# Side-chain edits in a minibinder against a CENP-V/GFA domain-containing protein

The target is a CENP-V/GFA domain-containing protein from Agaricomycetes.

Target sequence: MSTQEQEPVITGGCFCGGARYEVRGKPVLSAYCHCTLCQRFNAAAFIHTIHFPASSFKWTTAEDNLQTYVVPTKPWKTRFRCKNCGVAVAGHNGRRDKRSIWGGQLDRETEGGRIKNWDIVKPSAHIFYETRMLDVNDGLSKWAGYEGDSERLG

Starting binder sequence: QSNAERIAEAQRRIASLRQQRAVLTAQLRRVQRPQYRLQRRLRAQGLNPADNAENERYAAEVDRLYDQIKDLDDEIFDLLREVAELSQ

The two are predicted to dock like this:
């Protein structure tokens, strides 16, 4: 009989569990981003950023547990943090109604194990690589901006 | 508005953004070249460029230009995906 493949549900959240979400469908982008905004906001050398249409994303915990921060110089960009543990959990681009999440916060199949649905969310490239803090020799392509639409650096 | 008209509009916007990106990229290179020379000179003297005021001014301008280029690239990326979706 008809077998419908259900879209996998990708889940994740903050450190304490007070801000959690799920996304469905295919990401618009999955990459290691080295841009300076990613570095500053996430206190990281680079981050695994994954973009979805906002319609694919929903919070699964109470939204009053979220602190929002609108980036003053970019009012279309909003960042969400958990009020309890302070961890950044998602971003939003209001110009394109697009939600960003970070791969390191996604649920794993087991403690210490692989990220669930890794094949759907795995990064395809390093982007905005000119501002990198380190060289990464992982076999993924390196781009000055977005993959396929900027200078390839490696 | 038809898909063909939406594609044409998006393509005109992409072309405009790419022109702006080229201008900003040229400005970025004009700041980076003297900054690179200053940093090499400071390191040859055993100094840390992060402690040098002139280098700080260059770094701020470079950061500003990368930020502006990032915004253009974000919009170009989204428009390219819109064109691809409308072309299906």
């Amino acid at each position: 009989m008809s077998t419908q493949e259900q879209e996998p549900v990708i889940t994740g959240g903050c450190f304490c569990g007070g801000a959690r979400y799920e996304v469905r469908g295919k990401p618009v982008l999955s990459a290691y981003c080295h841009c300076t905004l990613c570095q500053r906001f996430n206190a990281a050398a680079f981050i695994h950023t994954i973009h979805f249409p906002a319609s694919s994303f929903k919070w699964t915990t109470a939204e009053d547990n979220l602190q929002t921060y609108v980036v003053p110089t970019k009012p279309w960009k909003t960042r969400f943090r958990c009020k309890n543990c302070g961890v950044a959990v998602a971003g939003h681009n209001g110009r394109r109604d697009k939600r960003s999440i970070w791969g390191g916060q996604l649920d794993r199949e087991t403690e210490g194990g692989r990220i669930k649905n890794w094949d759907i969310v795995k990064p395809s490239a390093h982007i905005f690589y000119e501002t990198r803090m380190l060289d990464v020799n992982d076999g993924l392509s390196k781009w000055a901006g977005y993959e396929g639409d900027s200078e390839r650096l490696g | 508005q038809s898909n063909a008209e939406r594609i044409a509009e998006a393509q005109r916007r992409i072309a405009s953004l790419r022109q702006q990106r080229a201008v900003l990229t040229a400005q970025l290179r004009r700041v980076q070249r003297p900054q690179y020379r200053l940093q090499r000179r400071l390191r040859a003297q055993g100094l840390n460029p992060a402690d040098n005021a002139e280098n700080e001014r260059y770094a701020a301008e470079v950061d500003r230009l990368y930020d502006q280029i990032k915004d253009l690239d974000d919009e170009i990326f989204d428009l390219l995906r819109e064109v691809a979706e409308l072309s299906q």

All structures and binding effects described here are computed predictions, and none has been measured.

## Polar contacts with target K77, Y146 and D149

Design 1 applies D74P to the starting binder, which serves as the template until a better design replaces it. Predicted affinity falls sharply. In the template, D74 on the binder's second helix forms a salt bridge with target K77, and it both hydrogen-bonds to and rests against target Y146. Proline has no charge to offer the lysine, and it lacks the backbone NH that helps hold a helix together. The variant cannot be placed reliably on the target, so lost contacts and a distorted helix are both possible causes. D74 stays.

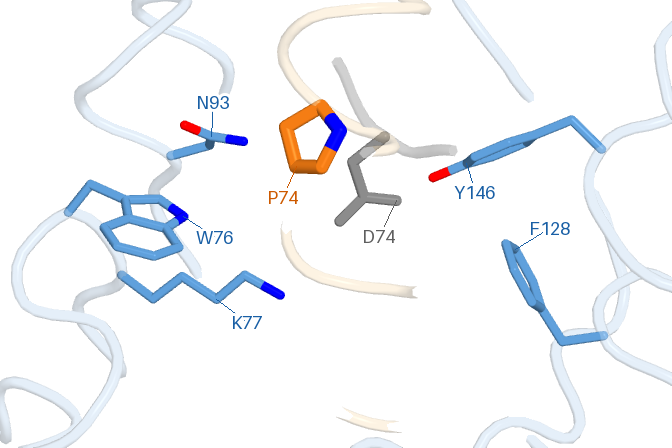
D74P is laid onto the template's pose near target W76, K77, N93, F128 and Y146, with the old side chain gray, the new one orange and target residues blue. Here and below, any dashes link polar atoms that lie close in one sampled model; the discussion ignores those that don't recur across predictions.

Design 2 carries R18Q and comes out far behind in the prediction. Binder R18 reaches from the first helix to make a salt bridge with D149 in a target loop. Glutamine is still polar, but it is shorter and neutral, and the variant has no dependable modelled position. The likely lesson is that this acidic spot needs a long, positively charged partner. The template keeps R18.

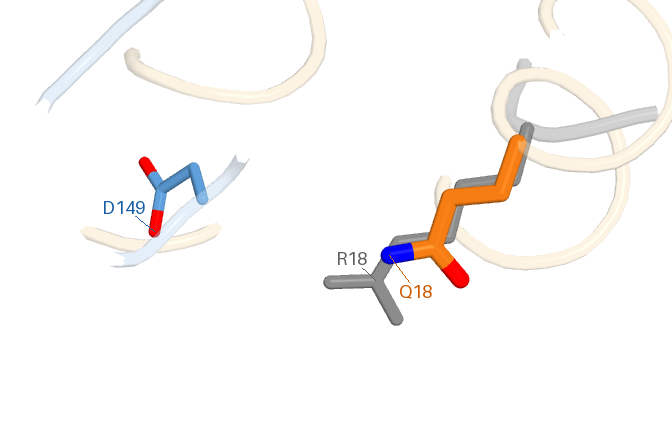
R18Q is shown beside target D149.

With D74E, design 3 leaves predicted affinity about where it was. The glutamate preserves the salt bridge to target K77 and the packing against Y146, while its hydrogen bond goes to target N93 in place of Y146. The site appears to have room for an extra methylene as long as the acid still meets the lysine. Since nothing is gained, D74 remains.

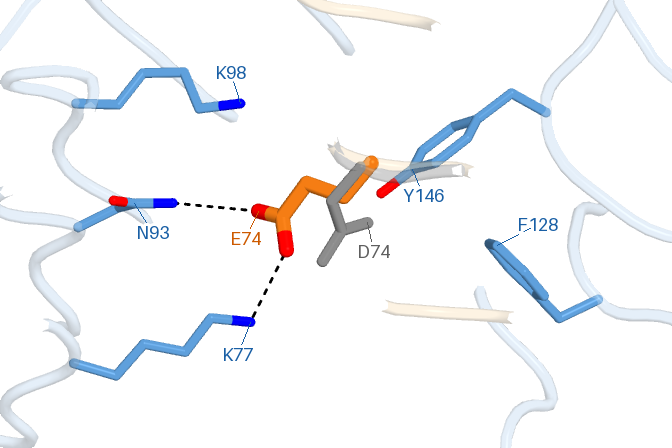
D74E sits among target K77, N93, K98, F128 and Y146.

## The target loop at E130 and T131

Design 4 introduces Y66H, and predicted affinity rises. On the binder's second helix, Y66 lies against target E130 and T131, and histidine lies against the same pair. A smaller polar ring can evidently cover this loop, but the contacts do not explain why it does better. H66 enters the template.

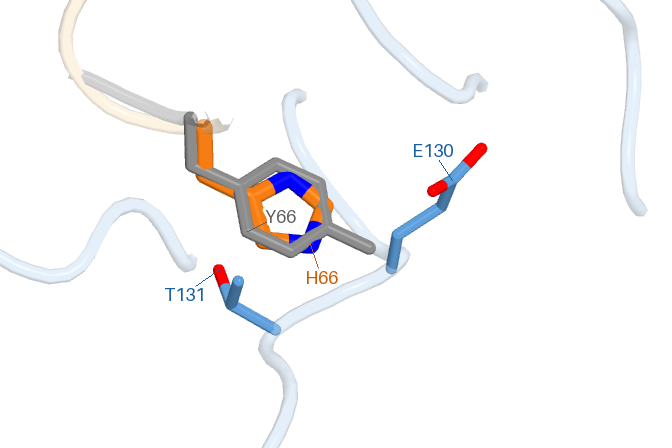
Y66H is shown against target E130 and T131.

## The target strands at V28, L29 and K98

Design 5 combines F77M/L79S/L80V and lands far behind the template in the prediction. Binder F77 normally covers target V28, L29 and Y146, a largely hydrophobic surface well suited to a broad ring. Binder L80 leans on target D149, while L79 only grazes target R96. The edits remove the ring and shorten both leucines, and serine and valine also favor helices less than leucine does. No trustworthy complex emerges. Poorer packing and a less stable helix may both contribute, but the loss cannot be assigned to any one edit, and none is kept.

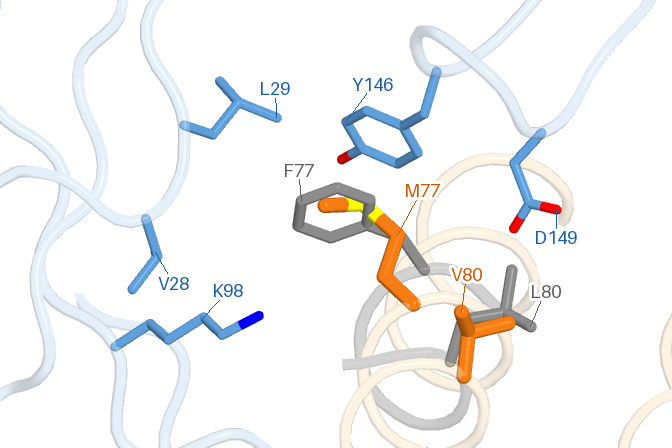
F77M and L80V appear with target V28, L29, K98, Y146 and D149.

D78E, in design 6, makes no real difference to predicted affinity. Binder D78 packs against target R96 and forms salt bridges with R96 and K98. The longer glutamate keeps the bridge to K98, gives up the one to R96 and packs against both residues. The added packing may offset the lost charge pair. The template retains D78.

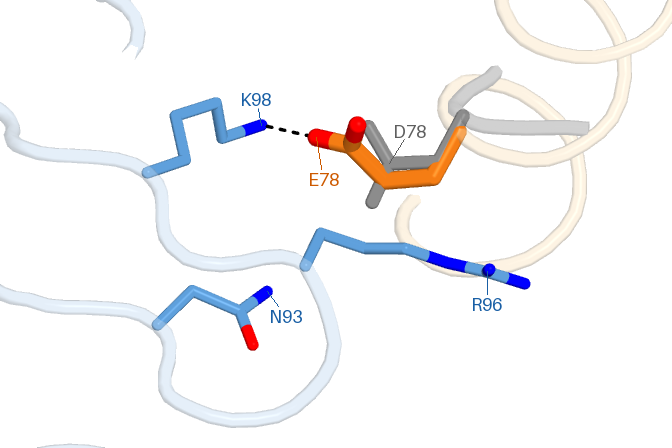
D78E is drawn with target N93, R96 and K98.

Design 7, R81L, comes out ahead in the prediction. Both side chains pack against V28 on a target strand. Leucine plausibly suits this neighbor better because it offers a compact hydrocarbon surface without bringing a charge close to the valine.

The modelled interface also shifts elsewhere. Binder R29 gains a salt bridge with target E151, and binder D78 gains a hydrogen bond to target N93 while losing its bridge to R96. Packing is lost between binder D74 and target Y146, and between binder F77 and target V28. The benefit therefore need not be purely local. L81 joins H66 in the template.

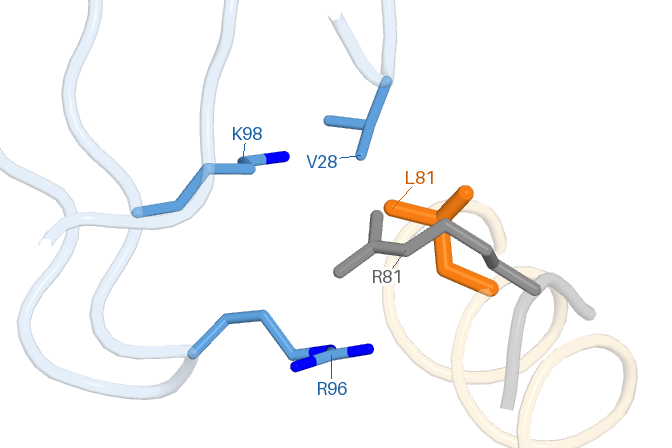
R81L is shown near target V28, R96 and K98.

## Along the second helix, facing target F128, D149 and R96

In design 8, the edits are D73L/D74T/L81R, and predicted affinity drops steeply. Binder D73 had rested on target F128 and Y146, binder D74 had paired with target K77 and hydrogen-bonded to Y146, and binder L81 had met target V28. The new contacts are unknown because the docking is too uncertain. Threonine cannot replace the salt bridge at position 74, and L81R undoes the previous gain, so both are reasonable suspects. Their effects cannot be separated from that of D73L, and the template is unchanged.

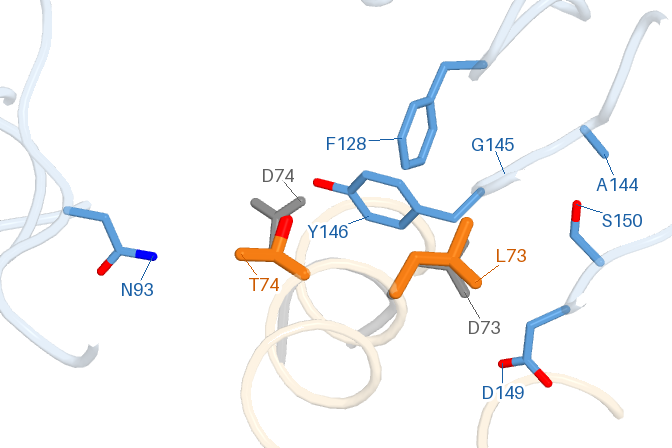
D73L and D74T are laid onto the template's pose, with target residues including N93, F128, Y146 and D149.

Design 9 brings together R18V/L80P/E85K. It comes out far behind in the prediction, with no reliable placement on the target. Valine cannot make binder R18's salt bridge to target D149. Binder E85 pairs with target R96 in the template, so a lysine there would turn attraction into repulsion. Binder L80 makes only a glancing contact with D149, but proline could disrupt the helix around it. Any of these could be costly, and all are discarded.

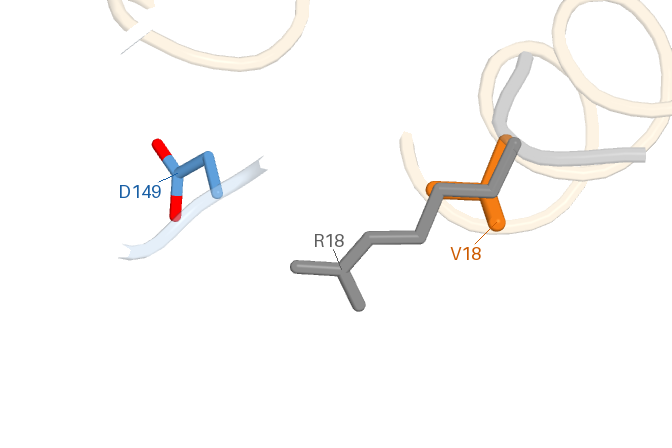
R18V is drawn next to target D149.

Design 10 makes the single edit D78S, and predicted affinity falls. In the template, binder D78 hydrogen-bonds to target N93, makes a backbone hydrogen bond with R96, packs against R96 and forms a salt bridge with K98. Serine retains only the packing on R96. It is probably too short to engage this group of polar residues, although this edit alone cannot distinguish lost reach from lost charge. D78 is retained.

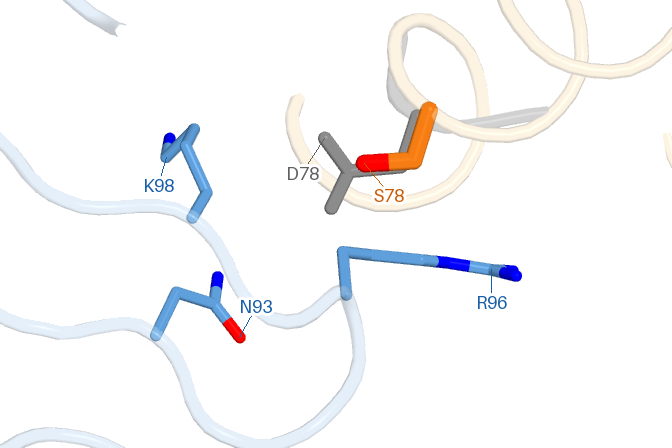
D78S is shown with target N93, R96 and K98.

E82P puts design 11 far behind in the prediction. Binder E82 only brushes target R96, and proline does the same, so the direct contacts do not account for the loss. A backbone effect is more likely: proline could strain the stretch of helix that presents binder D78 and L81. A residue can matter for its effect on the fold even when its side chain does little. E82 stays.

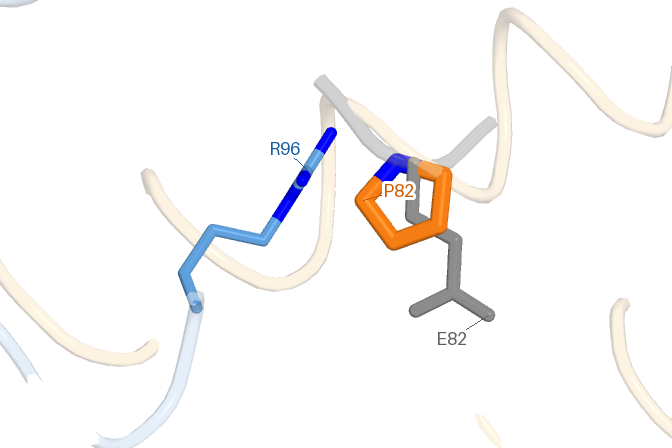
E82P appears beside target R96.

Design 12 carries D73Y and comes out level with the template in the prediction. Tyrosine keeps the aspartate's packing against target F128 and Y146 and extends to target G145 and S150. There is apparently space for a large ring and no strict need for an acid, but touching more of the target brings no predicted benefit here. The edit is not carried forward.

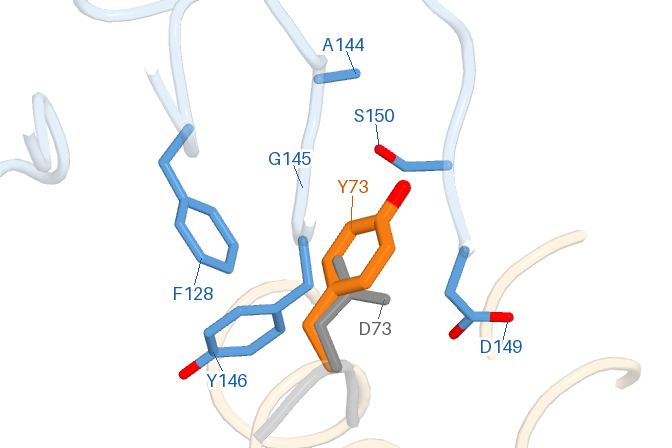
D73Y is surrounded by target F128, A144, G145, Y146, D149 and S150.

## The target loop from F128 to T131 and the binder's outer surface

With Q39E/R64A/H66Y, design 13 shows essentially unchanged predicted affinity. Binder positions 39 and 64 have no persistent contact with the target before or after editing. H66 in the current template touches only target T131, whereas tyrosine packs against E130 and T131 and hydrogen-bonds to E130. Meanwhile, binder R29 loses its salt bridge to target E151. These changes may cancel, and the template stays as it is.

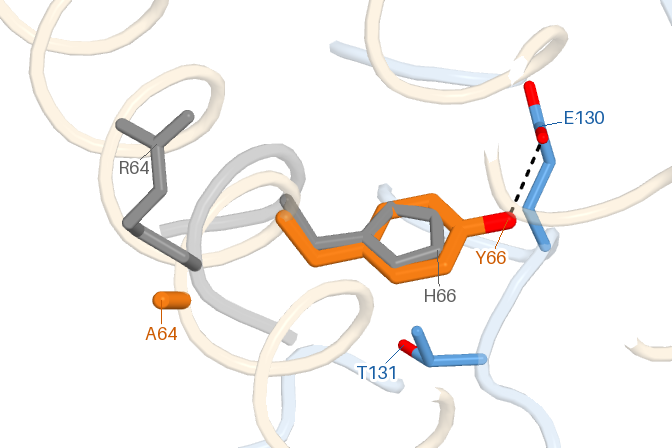
H66Y and R64A are shown with target E130 and T131.

Design 14 combines H66Y/D73S/A84E, and predicted affinity rises. Binder Y66 again packs against target E130 and T131 and hydrogen-bonds to E130. Binder S73 keeps the contacts with target F128 and Y146, while position 84 stays clear of the target as either alanine or glutamate.

A small neutral residue may be easier than aspartate to place against aromatic rings, since shielding a charge from water is costly. The tyrosine's hydrogen bond may also help, although histidine was preferred in the background of design 4. No edit is isolated here, so the credit belongs to the combination. The template now has Y66, S73, L81 and E84.

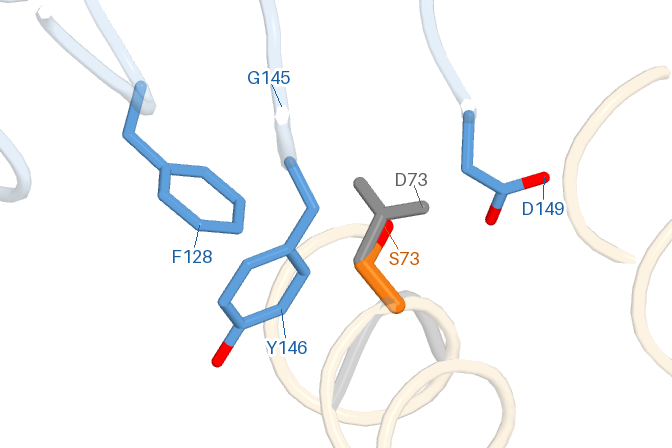
D73S is drawn with target F128, G145, Y146 and D149.

## Around target L29, R96 and K98

For D78Y, design 15, predicted affinity holds steady. Tyrosine gives up the aspartate's salt bridge to target K98 and hydrogen bond to N93. In their place it packs against K98 as well as R96 and hydrogen-bonds to target H51. Aromatic rings can lie along the long side chains of lysine and arginine, which may make up for the missing charge. Together with D78E and D78S, this suggests that position 78 needs to engage K98 as well as R96, whether by charge or by packing. D78 remains in the template.

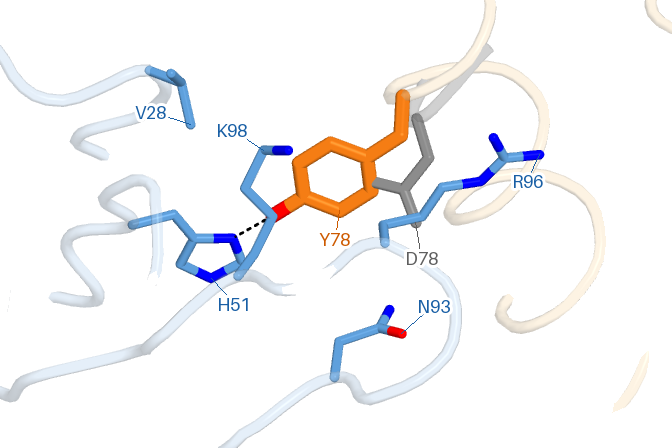
D78Y sits among target V28, H51, N93, R96 and K98.

Design 16, F77K, comes out behind in the prediction. Binder F77 spans target L29 and Y146, while lysine keeps only the contact with Y146. Its narrow, flexible chain probably covers this hydrophobic surface less well than a ring, and its charge finds no salt-bridge partner. The template keeps F77.

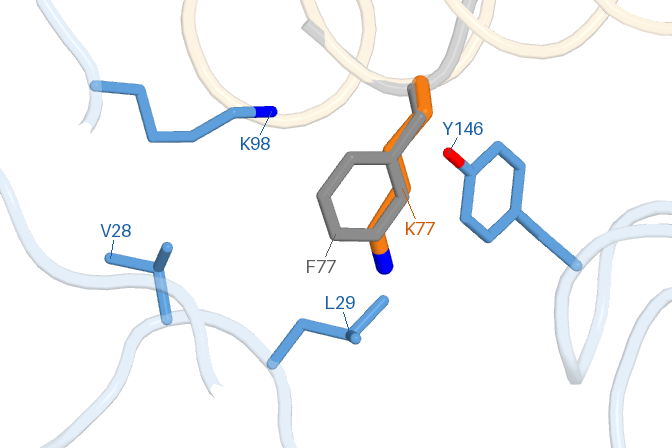
F77K is shown near target V28, L29, K98 and Y146.

## The rim and outer surface of the binder

Design 17 introduces E82D, with little effect on predicted affinity. The shorter acid loses the faint contact that binder E82 makes with target R96. That contact thus seems dispensable, which supports the inference that E82P does its damage through the backbone. E82 is kept.

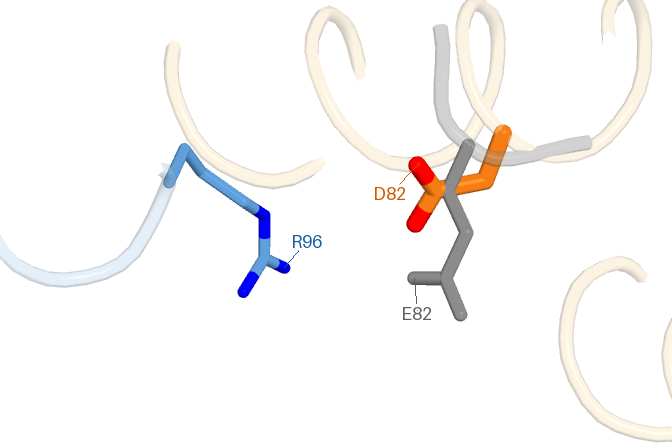
E82D is drawn with target R96.

E56R/D63E/E84A leaves design 18 about even with the template in the prediction. None of these binder positions holds a lasting contact with the target in either form, which may explain why even a charge reversal is tolerated. The return to A84 hints that E84 contributes little to design 14, although the accompanying edits could mask an effect. These edits are not adopted.

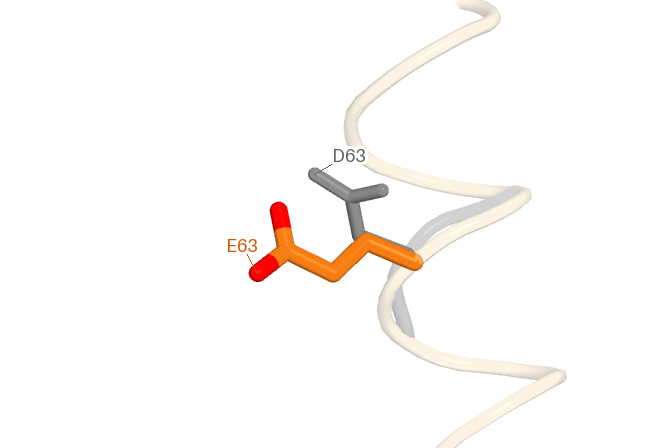
D63E is shown with no target residue near enough to be drawn.

## The interface as a whole

Design 14 is the best of the series and comes out far ahead of the starting binder in the prediction. It differs from the start by D73S/R81L/A84E, since position 66 has returned to tyrosine.

Final binder sequence: QSNAERIAEAQRRIASLRQQRAVLTAQLRRVQRPQYRLQRRLRAQGLNPADNAENERYAAEVDRLYDQIKDLSDEIFDLLLEVEELSQ

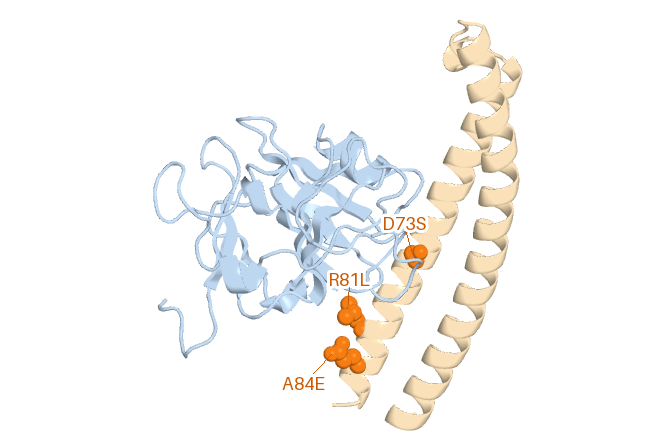
The final complex shows the target in pale blue and the binder in pale orange, with the side chains from D73S/R81L/A84E as orange spheres.

The predictions favor a binder that matches the target's charges on both helices. On the second helix, position 74 suits an acid, either aspartate or glutamate, facing target K77. Position 78 suits a side chain that engages target R96 and K98: aspartate, glutamate and tyrosine do comparably well, while serine falls short. On the first helix, arginine is favored at position 18, opposite target D149. The confidently modelled final complex also pairs binder R21 with target D149, binder R29 with target E130, and binder D67 and D71 with target K74. Binder K70 packs against target C35 and F128, despite lying near the like charge of target K77. No edit tests R21, R29, D67, K70 or D71.

For packing, the predictions favor phenylalanine at binder position 77 against target L29 and Y146, and leucine at 81 against target V28. Position 66 accepts a polar ring beside target E130 and T131, with no consistent winner between histidine and tyrosine. Position 73, against target F128 and Y146, tolerates different sizes and holds serine in the best combination.

The predictions argue against proline in the second helix, removing the charge at 18 or 74, shrinking 78 to serine, and placing a positive charge at 77 or 81. Edits away from the interface show no clear benefit of their own, and additional contacts do not by themselves ensure higher predicted affinity.